Antibody Fv variants against a bacterial HTH hxlR-type domain-containing protein

The target is a bacterial HTH hxlR-type domain-containing protein: METQILPECPVETTLSLISNRWKVLIIRDLLTGKKRFGELKNSIGNISQKVLTSNLKDMKEAGLITRTVYAEVPPRVEYELTEMGLSLNTVLEAMVVWGKEYKKKQI

The starting Fv, with residues numbered sequentially along each chain, is: VH: QVQLQESGPGLVKPSQTLSLTCSFSGFSFSNLFERIGWIRQPSGKGLEWLAYIFYDDDSGYNPSLKSRLTISKDTSKNQVSLKITSVTAADTAVYFCAREELPTKAYWGQGTLVTVSS VL: DIQMTQSTSSLSASVGDRVTITCRASQRVGIMLAWYQQKPGKAVKLLIYYAKSLASGVPSRFSGSGSGTDYTLTISSLQQEDFATYFCQQSDSLPYTFGQGTKLEIK

Folding the sequences together gives this model.
Amino acid sequence: METQILPECPVETTLSLISNRWKVLIIRDLLTGKKRFGELKNSIGNISQKVLTSNLKDMKEAGLITRTVYAEVPPRVEYELTEMGLSLNTVLEAMVVWGKEYKKKQI
Amino acid sequence: QVQLQESGPGLVKPSQTLSLTCSFSGFSFSNLFERIGWIRQPSGKGLEWLAYIFYDDDSGYNPSLKSRLTISKDTSKNQVSLKITSVTAADTAVYFCAREELPTKAYWGQGTLVTVSS
Amino acid sequence: DIQMTQSTSSLSASVGDRVTITCRASQRVGIMLAWYQQKPGKAVKLLIYYAKSLASGVPSRFSGSGSGTDYTLTISSLQQEDFATYFCQQSDSLPYTFGQGTKLEIK
């Protein structure tokens, strides 16, 4: 059951999925392999547990990542990108290309 | 064009620290998805991944070697360095650096041989 | 550590042949599988990332398939420049690990 209402505009839909630096950093970290919550928190740095939890929840609900719980003592929880999450790479690559050109013109 | 060149001491005595440098050109090492990593290959054996470092210093290490490895960068010199402490003969290998722009691009250097011998 | 096994260490084929090279992971690596090409005297080249996506500048005769633990690299019509060693690599979890390589020799 999905509670998320997507913007009608496709550009706004894409923006909502990468709307803040935390979501981009989570994507980057998960491109390096599956991670536990603590590994993500340490890698991203100045992010609170509450903010990381909220962003992971948003991304899971959007279908960009999966959260898997392994029955161990204590339980092991891992996050990884879905194929849909990976497909955002074309958008991020375009942002890199455009951003590099913009920075060159600012000198 | 993207170029990476490894350099190292060639010969290192046991118990010393091995220092390797990856000098690069043809890319800026300035975006979030760029990382440089180190891989080694001992003679007659398979490839062994050692470490990576991203533009923002986010790093990963091979867990079996983590206590002996340090990866760092000097962007003013276009260099990434790897240090391996307390070397033994088991650290004799060809060492490669590789640049990645995740997930679609990867470029490797040609490698540099390091021999650990007394 | 996840072991990556390439059961064939070398094979010979003729220009125009369809060639498949296999790679098996000792545990699930999902989409986190890459294929590399190494030619003597040349830098290693990325061919396939995330199991089946063609890397930039790689000819369309190369394709990857598989998921979970079993993966294949296919060259649909072998060309003379495809003489090389091919190896797989997983990036699902640290340490990243490689197959031992398959040397492709052209008759």
């Amino acid at each position: 059951m999905e509670t998320q209402i997507l913007p009608e505009c496709p550009v706004e839909t894409t923006l909502s999925l990468i709307s803040n630096r935390w979501k981009v950093l989570i994507i980057r970290d998960l491109l390096t392999g599956k991670k536990r919550f603590g590994e993500l928190k340490n890698s991203i740095g100045n992010i609170s547990q509450k903010v990381l939890t909220s962003n992971l929840k948003d991304m899971k609900e959007a279908g960009l990542i999966t959260r898997t719980v392994y029955a161990e003592v204590p339980p092991r929880v891992e996050y990884e990108l879905t194929e849909m999450g990976l497909s955002l790479n074309t958008v991020l690559e375009a942002m890199v290309v455009w951003g590099k050109e913009y920075k060159k013109k600012q000198i | 064009q993207v170029q990476l060149q490894e350099s190292g001491p060639g010969l290192v005595k046991p118990s010393q620290t091995l220092s390797l440098t990856c000098s690069f050109s043809g890319f800026s090492f300035s975006n979030l998805f760029e990382r440089i990593g180190w891989i080694r290959q001992p003679s007659g054996k398979g490839l062994e991944w050692l470490a990576y470092i991203f533009y923002d210093d986010d790093s990963g290490y091979n867990p079996s070697l983590k206590s002996r490895l340090t990866i760092s960068k000097d962007t003013s010199k276009n260099q990434v360095s790897l240090k391996i402490t307390s070397v033994t003969a088991a650290d004799t290998a060809v060492y490669f650096c590789a640049r990645e722009e995740l997930p679609t691009k990867a470029y490797w250097g040609q490698g540099t041989l390091v021999t650990v011998s007394s | 550590d996840i072991q990556m096994t390439q059961s064939t260490s070398s094979l010979s084929a003729s220009v125009g042949d369809r060639v498949t090279i296999t790679c098996r992971a000792s545990q699930r690596v999902g989409i986190m599988l890459a294929w590399y090409q190494q030619k003597p005297g040349k830098a290693v080249k990325l061919l396939i990332y995330y199991a089946k996506s063609l890397a930039s500048g790689v000819p369309s005769r190369f394709s990857g398939s598989g998921s979970g633990t079993d993966y294949t690299l296919t060259i649909s019509s072998l060309q003379q420049e495809d003489f090389a060693t091919y190896f797989c690599q997983q990036s699902d979890s640290l340490p990243y690990t490689f197959g031992q390589g398959t040397k492709l020799e052209i008759k």

All structures and binding effects described here come from computation rather than from measurement.

VL Y96Q is predicted to be harmful relative to the starting design, which serves as the first parent sequence. VL Tyr96, in CDR-L3, makes a hydrogen bond to the backbone of target Thr32. With glutamine there, the complex cannot be modelled reliably, so the new contacts are unknown. A flexible amide may be a poor substitute for a rigid ring at this position.

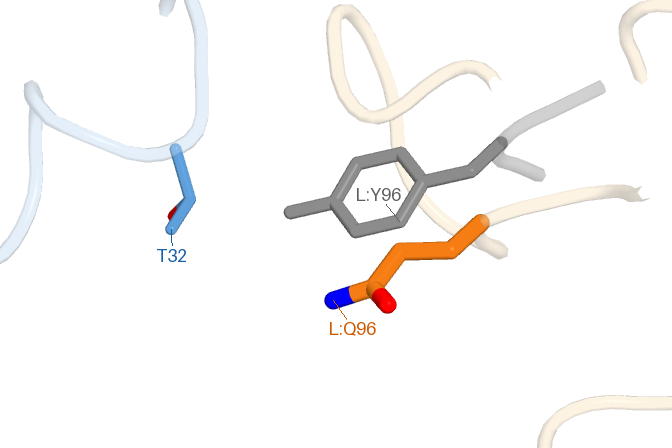
VL Y96Q beside target Thr32, with the old side chain in gray, the new one in orange and the target in blue. In every panel, a dashed line is a polar contact in that particular model; the text follows the consensus of the predictions, so the two can differ.

VH P103H + VL S91N is predicted to be neutral, and the parent sequence stays as it is. In CDR-H3, VH Pro103 rests against target Asn89, whereas histidine lies against target Leu31 and hydrogen-bonds to its backbone. VL position 91, in CDR-L3, only grazes the target with either side chain. Elsewhere, hydrogen bonds to target Thr32 and Asn89 appear, but VH Arg99 approaches the like-charged target Lys100 and VL Asp92 loses its packing against target Lys34. These gains and losses may cancel.

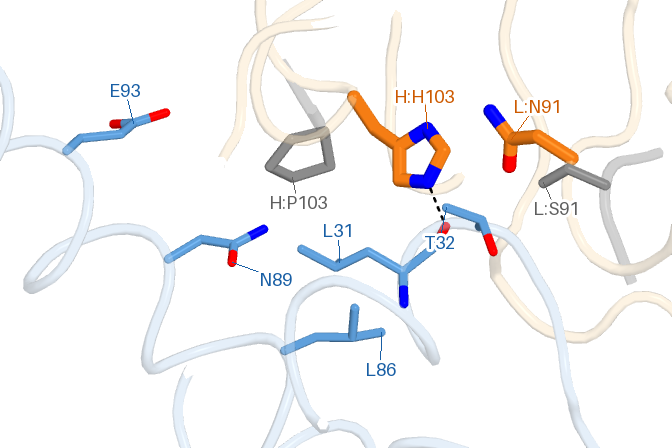
VH P103H + VL S91N with target Leu31, Thr32, Leu86, Asn89 and Glu93.

With VH L32G + VL M32L, the modelled interaction gets much weaker. VH Leu32, in CDR-H1, sits against target Leu25 while its backbone hydrogen-bonds to target Arg28. VL Met32, in CDR-L1, lightly brushes the target from Leu30 to Gly33. The variant has no dependable binding geometry. Glycine removes a hydrophobic side chain and may loosen the loop, but the effects of the two substitutions cannot be separated.

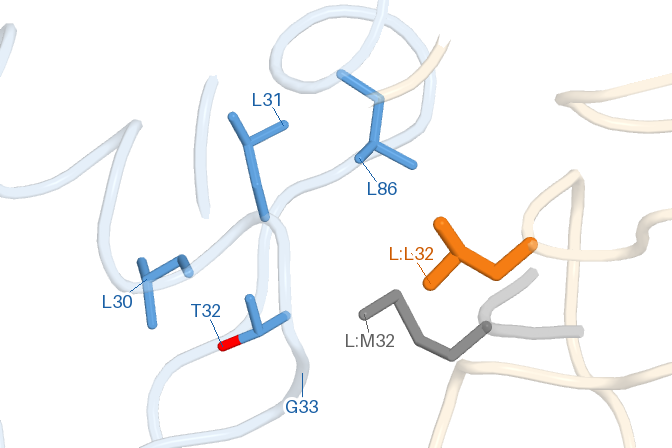
VL M32L with target Leu30, Leu31, Thr32, Gly33 and Leu86.

VH P103N increases predicted affinity by a large margin, and this variant becomes the parent sequence. Asparagine trades the proline's contact with target Asn89 for a hydrogen bond to the backbone of target Leu31. VH Tyr52 also gains a hydrogen bond to target Thr32, and the backbone of VH Leu102 gains one to target Asn89, although VH Arg99 moves near target Lys100. Proline cannot donate a hydrogen bond, so a compact donor plausibly suits this site better. The histidine variant forms the same bonds without a net benefit, perhaps because of its bulkier ring or the accompanying VL substitution.

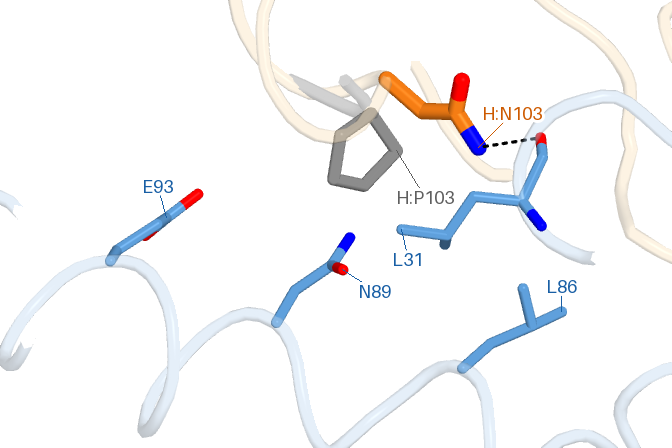
VH P103N with target Leu31, Leu86, Asn89 and Glu93.

VL Y96L scores below the new parent sequence. The tyrosine now both lies against target Thr32 and bonds to its backbone, while leucine hardly reaches it. Target Asn89 also loses its hydrogen bond with VH Leu102 and its packing with VL Tyr50. Hydrophobic character alone seems insufficient at VL position 96, where the reach and flat face of a ring may matter.

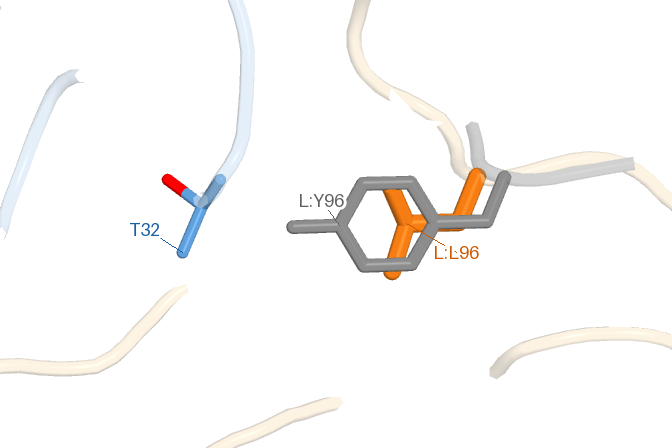
VL Y96L next to target Thr32.

VH F33H is predicted to be strongly deleterious. VH Phe33, in CDR-H1, nestles among Val24, Arg28, Leu31 and Leu92, all in helices of the target. The histidine variant cannot be placed on the target with confidence. Histidine keeps a ring but is smaller and more polar, which probably suits this largely hydrophobic patch poorly.

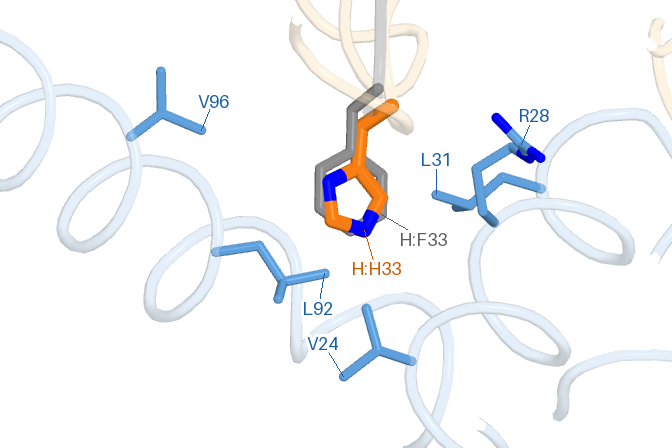
VH F33H, laid onto the pose of the parent sequence, with target Val24, Arg28, Leu31, Leu92 and Val96.

For VH E101D, predicted affinity decreases sharply. VH Glu101, in CDR-H3, makes only glancing contact with target Val96, and the aspartate variant yields no trustworthy model of the complex. The contacts do not explain so large an effect. Since the charge is unchanged, the longer glutamate may be needed to support the shape of the loop.

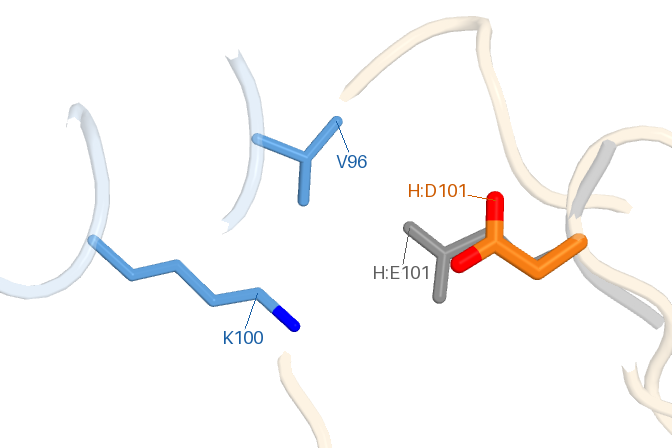
VH E101D, superimposed on the pose of the parent sequence, with target Val96 and Lys100.

VH F33V scores far below the parent sequence. Where phenylalanine fits against target Val24, Arg28, Leu31 and Leu92, valine merely skims target Arg28 and Val96. It is hydrophobic but apparently too short to fill the space. Together with the histidine result, this suggests that the site needs both size and a nonpolar surface.

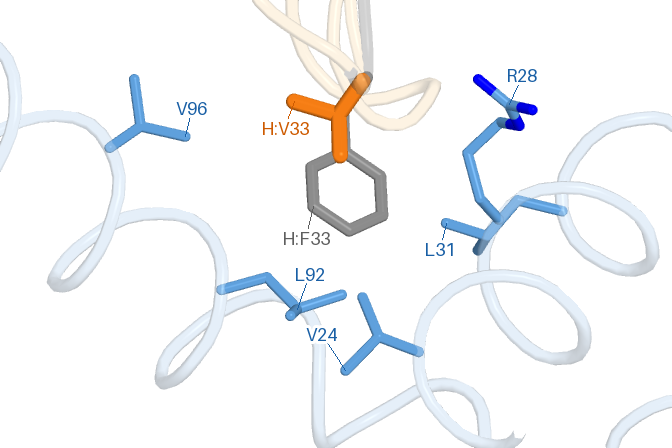
VH F33V among target Val24, Arg28, Leu31, Leu92 and Val96.

With VH S30D + VL I31L, the modelled interaction gets stronger, and both substitutions pass into the parent sequence. In CDR-H1, VH Ser30 has no consistent contact, while aspartate just reaches the oppositely charged target Lys100. In CDR-L1, leucine covers target Glu83 and Leu86 as isoleucine does. VL Lys52 gains a salt bridge with target Glu83, although hydrogen bonds to target Asn89 and the packing of VH Asp58 against target Ser43 are lost. Better charge pairing may account for the gain, but neither substitution can be credited alone.

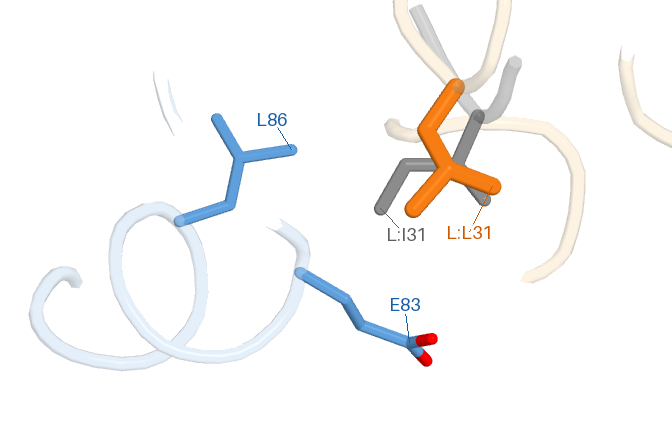
VL I31L with target Glu83 and Leu86.

VH D58V is predicted to be beneficial and is carried forward. VH Asp58, in CDR-H2, forms a salt bridge with target Arg28 and a hydrogen bond with target Ser43, but it also sits close to the negatively charged target Asp29. Valine gives up both polar bonds and instead fits against target Arg28 and Ser43. Relief of the repulsion and the added packing probably outweigh the lost bonds, especially as VH Asp56 still pairs with the arginine.

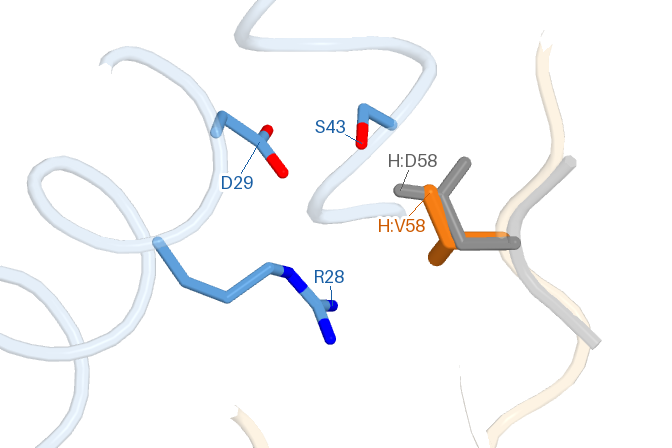
VH D58V with target Arg28, Asp29 and Ser43.

VH L32G + T104E is predicted to be very harmful. Glycine at VH position 32 keeps the backbone hydrogen bond to target Arg28 but loses the leucine's packing against target Leu25 and Arg28. In CDR-H3, VH Thr104 touches target Asn89 and hydrogen-bonds to target Glu93, whereas glutamate finds no lasting partner, possibly because the two acids repel. New contacts from VH Leu102 and VL Tyr50 to target Asn89 do not compensate. Both variants containing VH L32G fare badly, though neither isolates it.

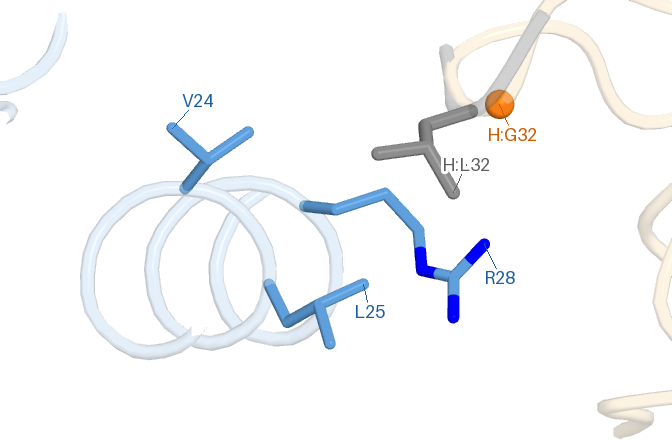
VH L32G with target Val24, Leu25 and Arg28.

VH V58I + N103P decreases predicted affinity. Although larger, isoleucine makes only marginal contact with target Arg28 and Ser43, where valine sits snugly. The restored proline touches target Leu31 but cannot supply the asparagine's hydrogen bond to its backbone. Given the earlier effect of VH P103N alone, the reversion is a likely cause, and the contribution of isoleucine remains uncertain.

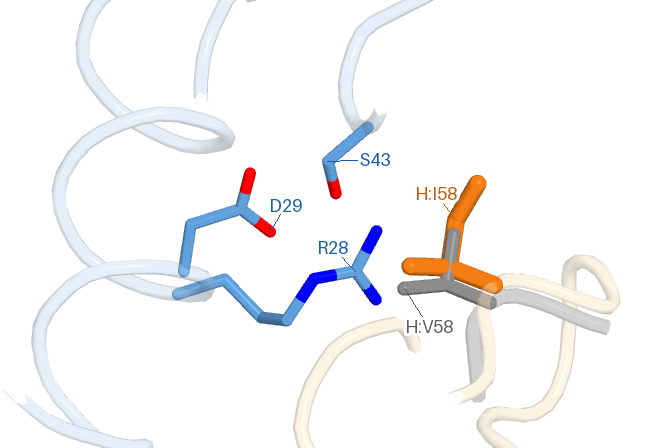
VH V58I with target Arg28, Asp29 and Ser43.

VL Y50N is predicted to be harmless, but it brings no clear gain and is not kept. In the parent sequence, this CDR-L2 tyrosine leans on target Leu86, and asparagine does the same. A much smaller side chain preserves the contact, which suggests that the aromatic ring is dispensable in this setting.

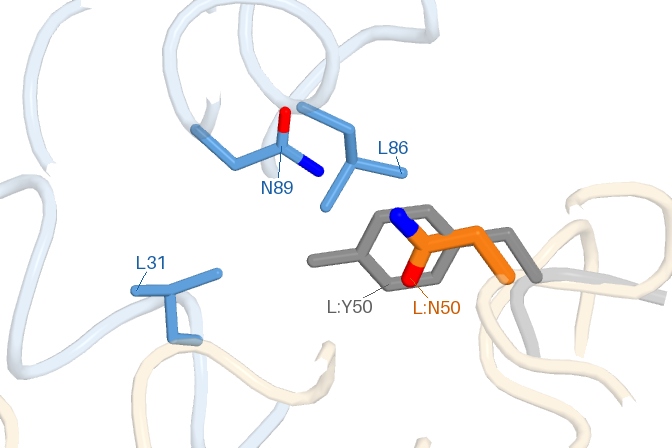
VL Y50N with target Leu31, Leu86 and Asn89.

VL Y96F scores about level with the parent sequence, which retains tyrosine. Phenylalanine loses the hydrogen bond to the backbone of target Thr32 but still lies against that residue. In addition, VL Met32 comes into contact with target Leu31, and VL Ser91 forms a main-chain hydrogen bond with target Gly33. Since glutamine and leucine are both predicted to be harmful here, the ring appears to matter more than the hydroxyl, although the new contacts may offset some loss.

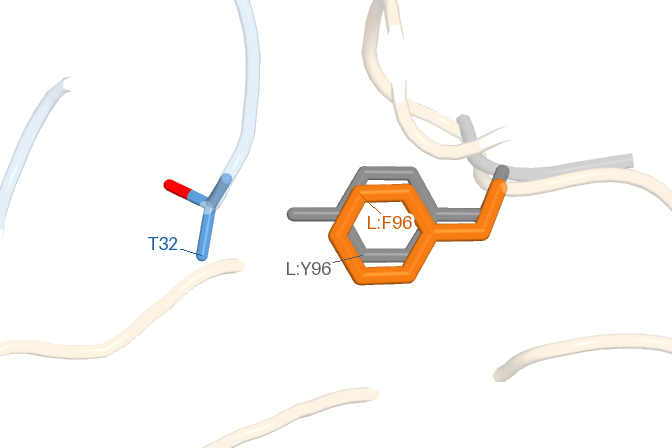
VL Y96F next to target Thr32.

VH Y52T + D56P makes the modelled interaction much weaker. Both positions lie in CDR-H2. VH Tyr52 packs against target Thr32 and hydrogen-bonds to it, while the shorter threonine holds no stable contact. VH Asp56 forms a salt bridge with target Arg28, which proline scarcely touches. That arginine also loses its contacts with VH Phe54 and Val58 and its bond to the backbone of VH Leu32, gaining one to the backbone of VH Tyr55. Disruption around target Arg28 is a plausible cause, but either substitution or both could be responsible.

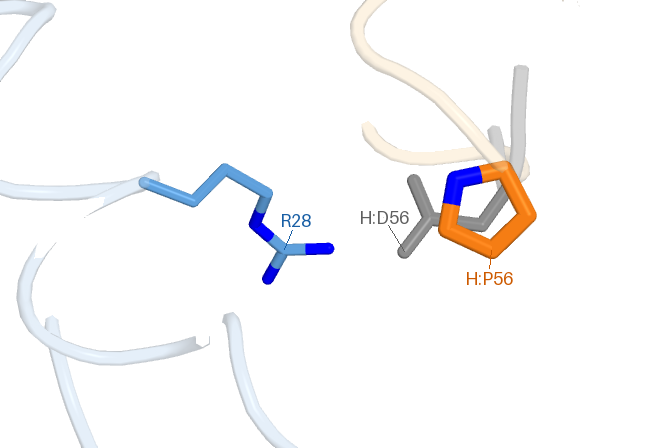
VH D56P beside target Arg28.

With VL D92E, predicted affinity is essentially unchanged, and the parent sequence keeps aspartate. Both acids at this CDR-L3 position rest against target Lys34, share a main-chain hydrogen bond with it, and lie near the like-charged target Glu80. Only aspartate makes a salt bridge with the lysine, so that bridge seems to add little.

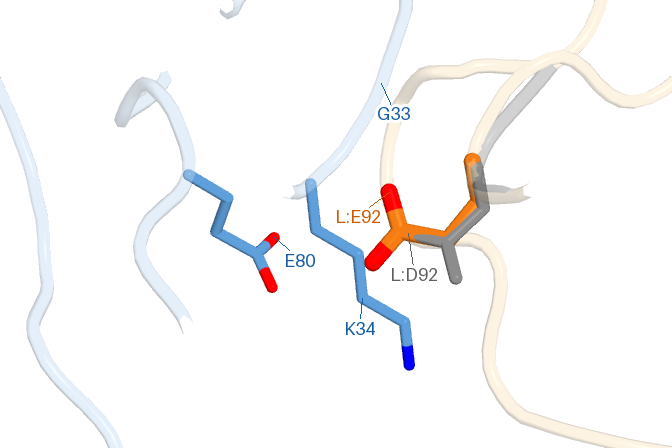
VL D92E with target Gly33, Lys34 and Glu80.

VH Y52I + VL Y50L is predicted to be deleterious. Isoleucine at VH position 52 keeps the packing against target Thr32 but has no hydroxyl for the hydrogen bond. Leucine at VL position 50 contacts target Leu86 as tyrosine does. Because that VL position tolerates asparagine, the loss of VH Tyr52 is the likelier explanation, though it is not tested alone.

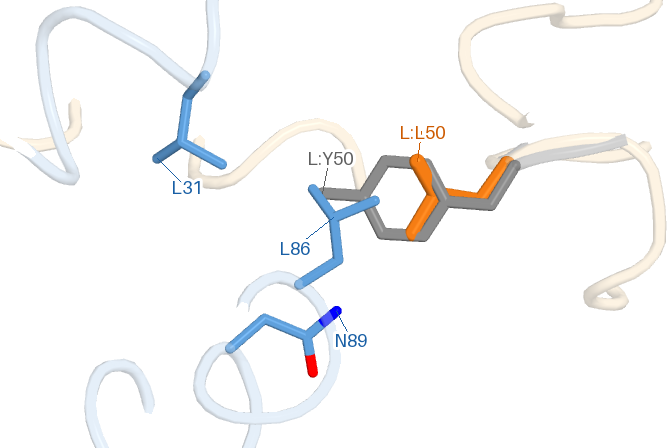
VL Y50L with target Leu31, Leu86 and Asn89.

The best design overall carries VH S30D + D58V + P103N and VL I31L. It scores far above the starting design, and its interface is modelled with confidence. Its sequence is: VH: QVQLQESGPGLVKPSQTLSLTCSFSGFSFDNLFERIGWIRQPSGKGLEWLAYIFYDDVSGYNPSLKSRLTISKDTSKNQVSLKITSVTAADTAVYFCAREELNTKAYWGQGTLVTVSS VL: DIQMTQSTSSLSASVGDRVTITCRASQRVGLMLAWYQQKPGKAVKLLIYYAKSLASGVPSRFSGSGSGTDYTLTISSLQQEDFATYFCQQSDSLPYTFGQGTKLEIK

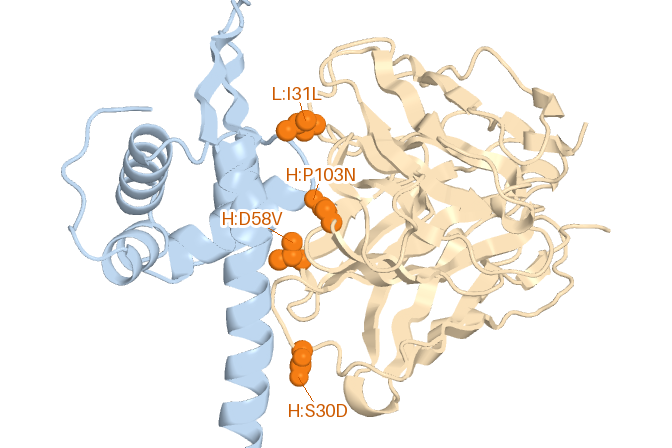
The whole final complex, with the target in pale blue, the binder in pale orange and the side chains that differ from the start as orange spheres.

Against this target, the predictions favor a binder that covers the hydrophobic surface of the helices and places polar partners around it. VH position 33 needs a large nonpolar side chain, here phenylalanine, against target Val24, Arg28, Leu31 and Leu92. Leucine at VH position 32 probably helps by extending that cover to target Leu25. At VH position 103, asparagine is preferred as a compact hydrogen-bonding partner for the backbone of target Leu31. Target Thr32 is best served by an aromatic ring at VL position 96 and, judging from paired substitutions, by tyrosine at VH position 52.

Around target Arg28, the predictions favor an acid at VH position 56 and a small hydrophobic residue such as valine at VH position 58. The final model also has salt bridges from VH Asp30 to target Lys100 and from VL Lys52 to target Glu83, along with a hydrogen bond from VH Thr104 to target Glu93, although their separate contributions are unknown. There is some latitude at VL positions 50 and 92, which accept asparagine and glutamate respectively.

The predictions argue against a small or polar residue at VH position 33, proline at VH position 103, a nonaromatic residue at VL position 96, an acid beside target Asp29, and shortening VH Glu101 to aspartate. On the less direct evidence of paired substitutions, they also disfavor glycine at VH position 32, proline at VH position 56 and glutamate at VH position 104.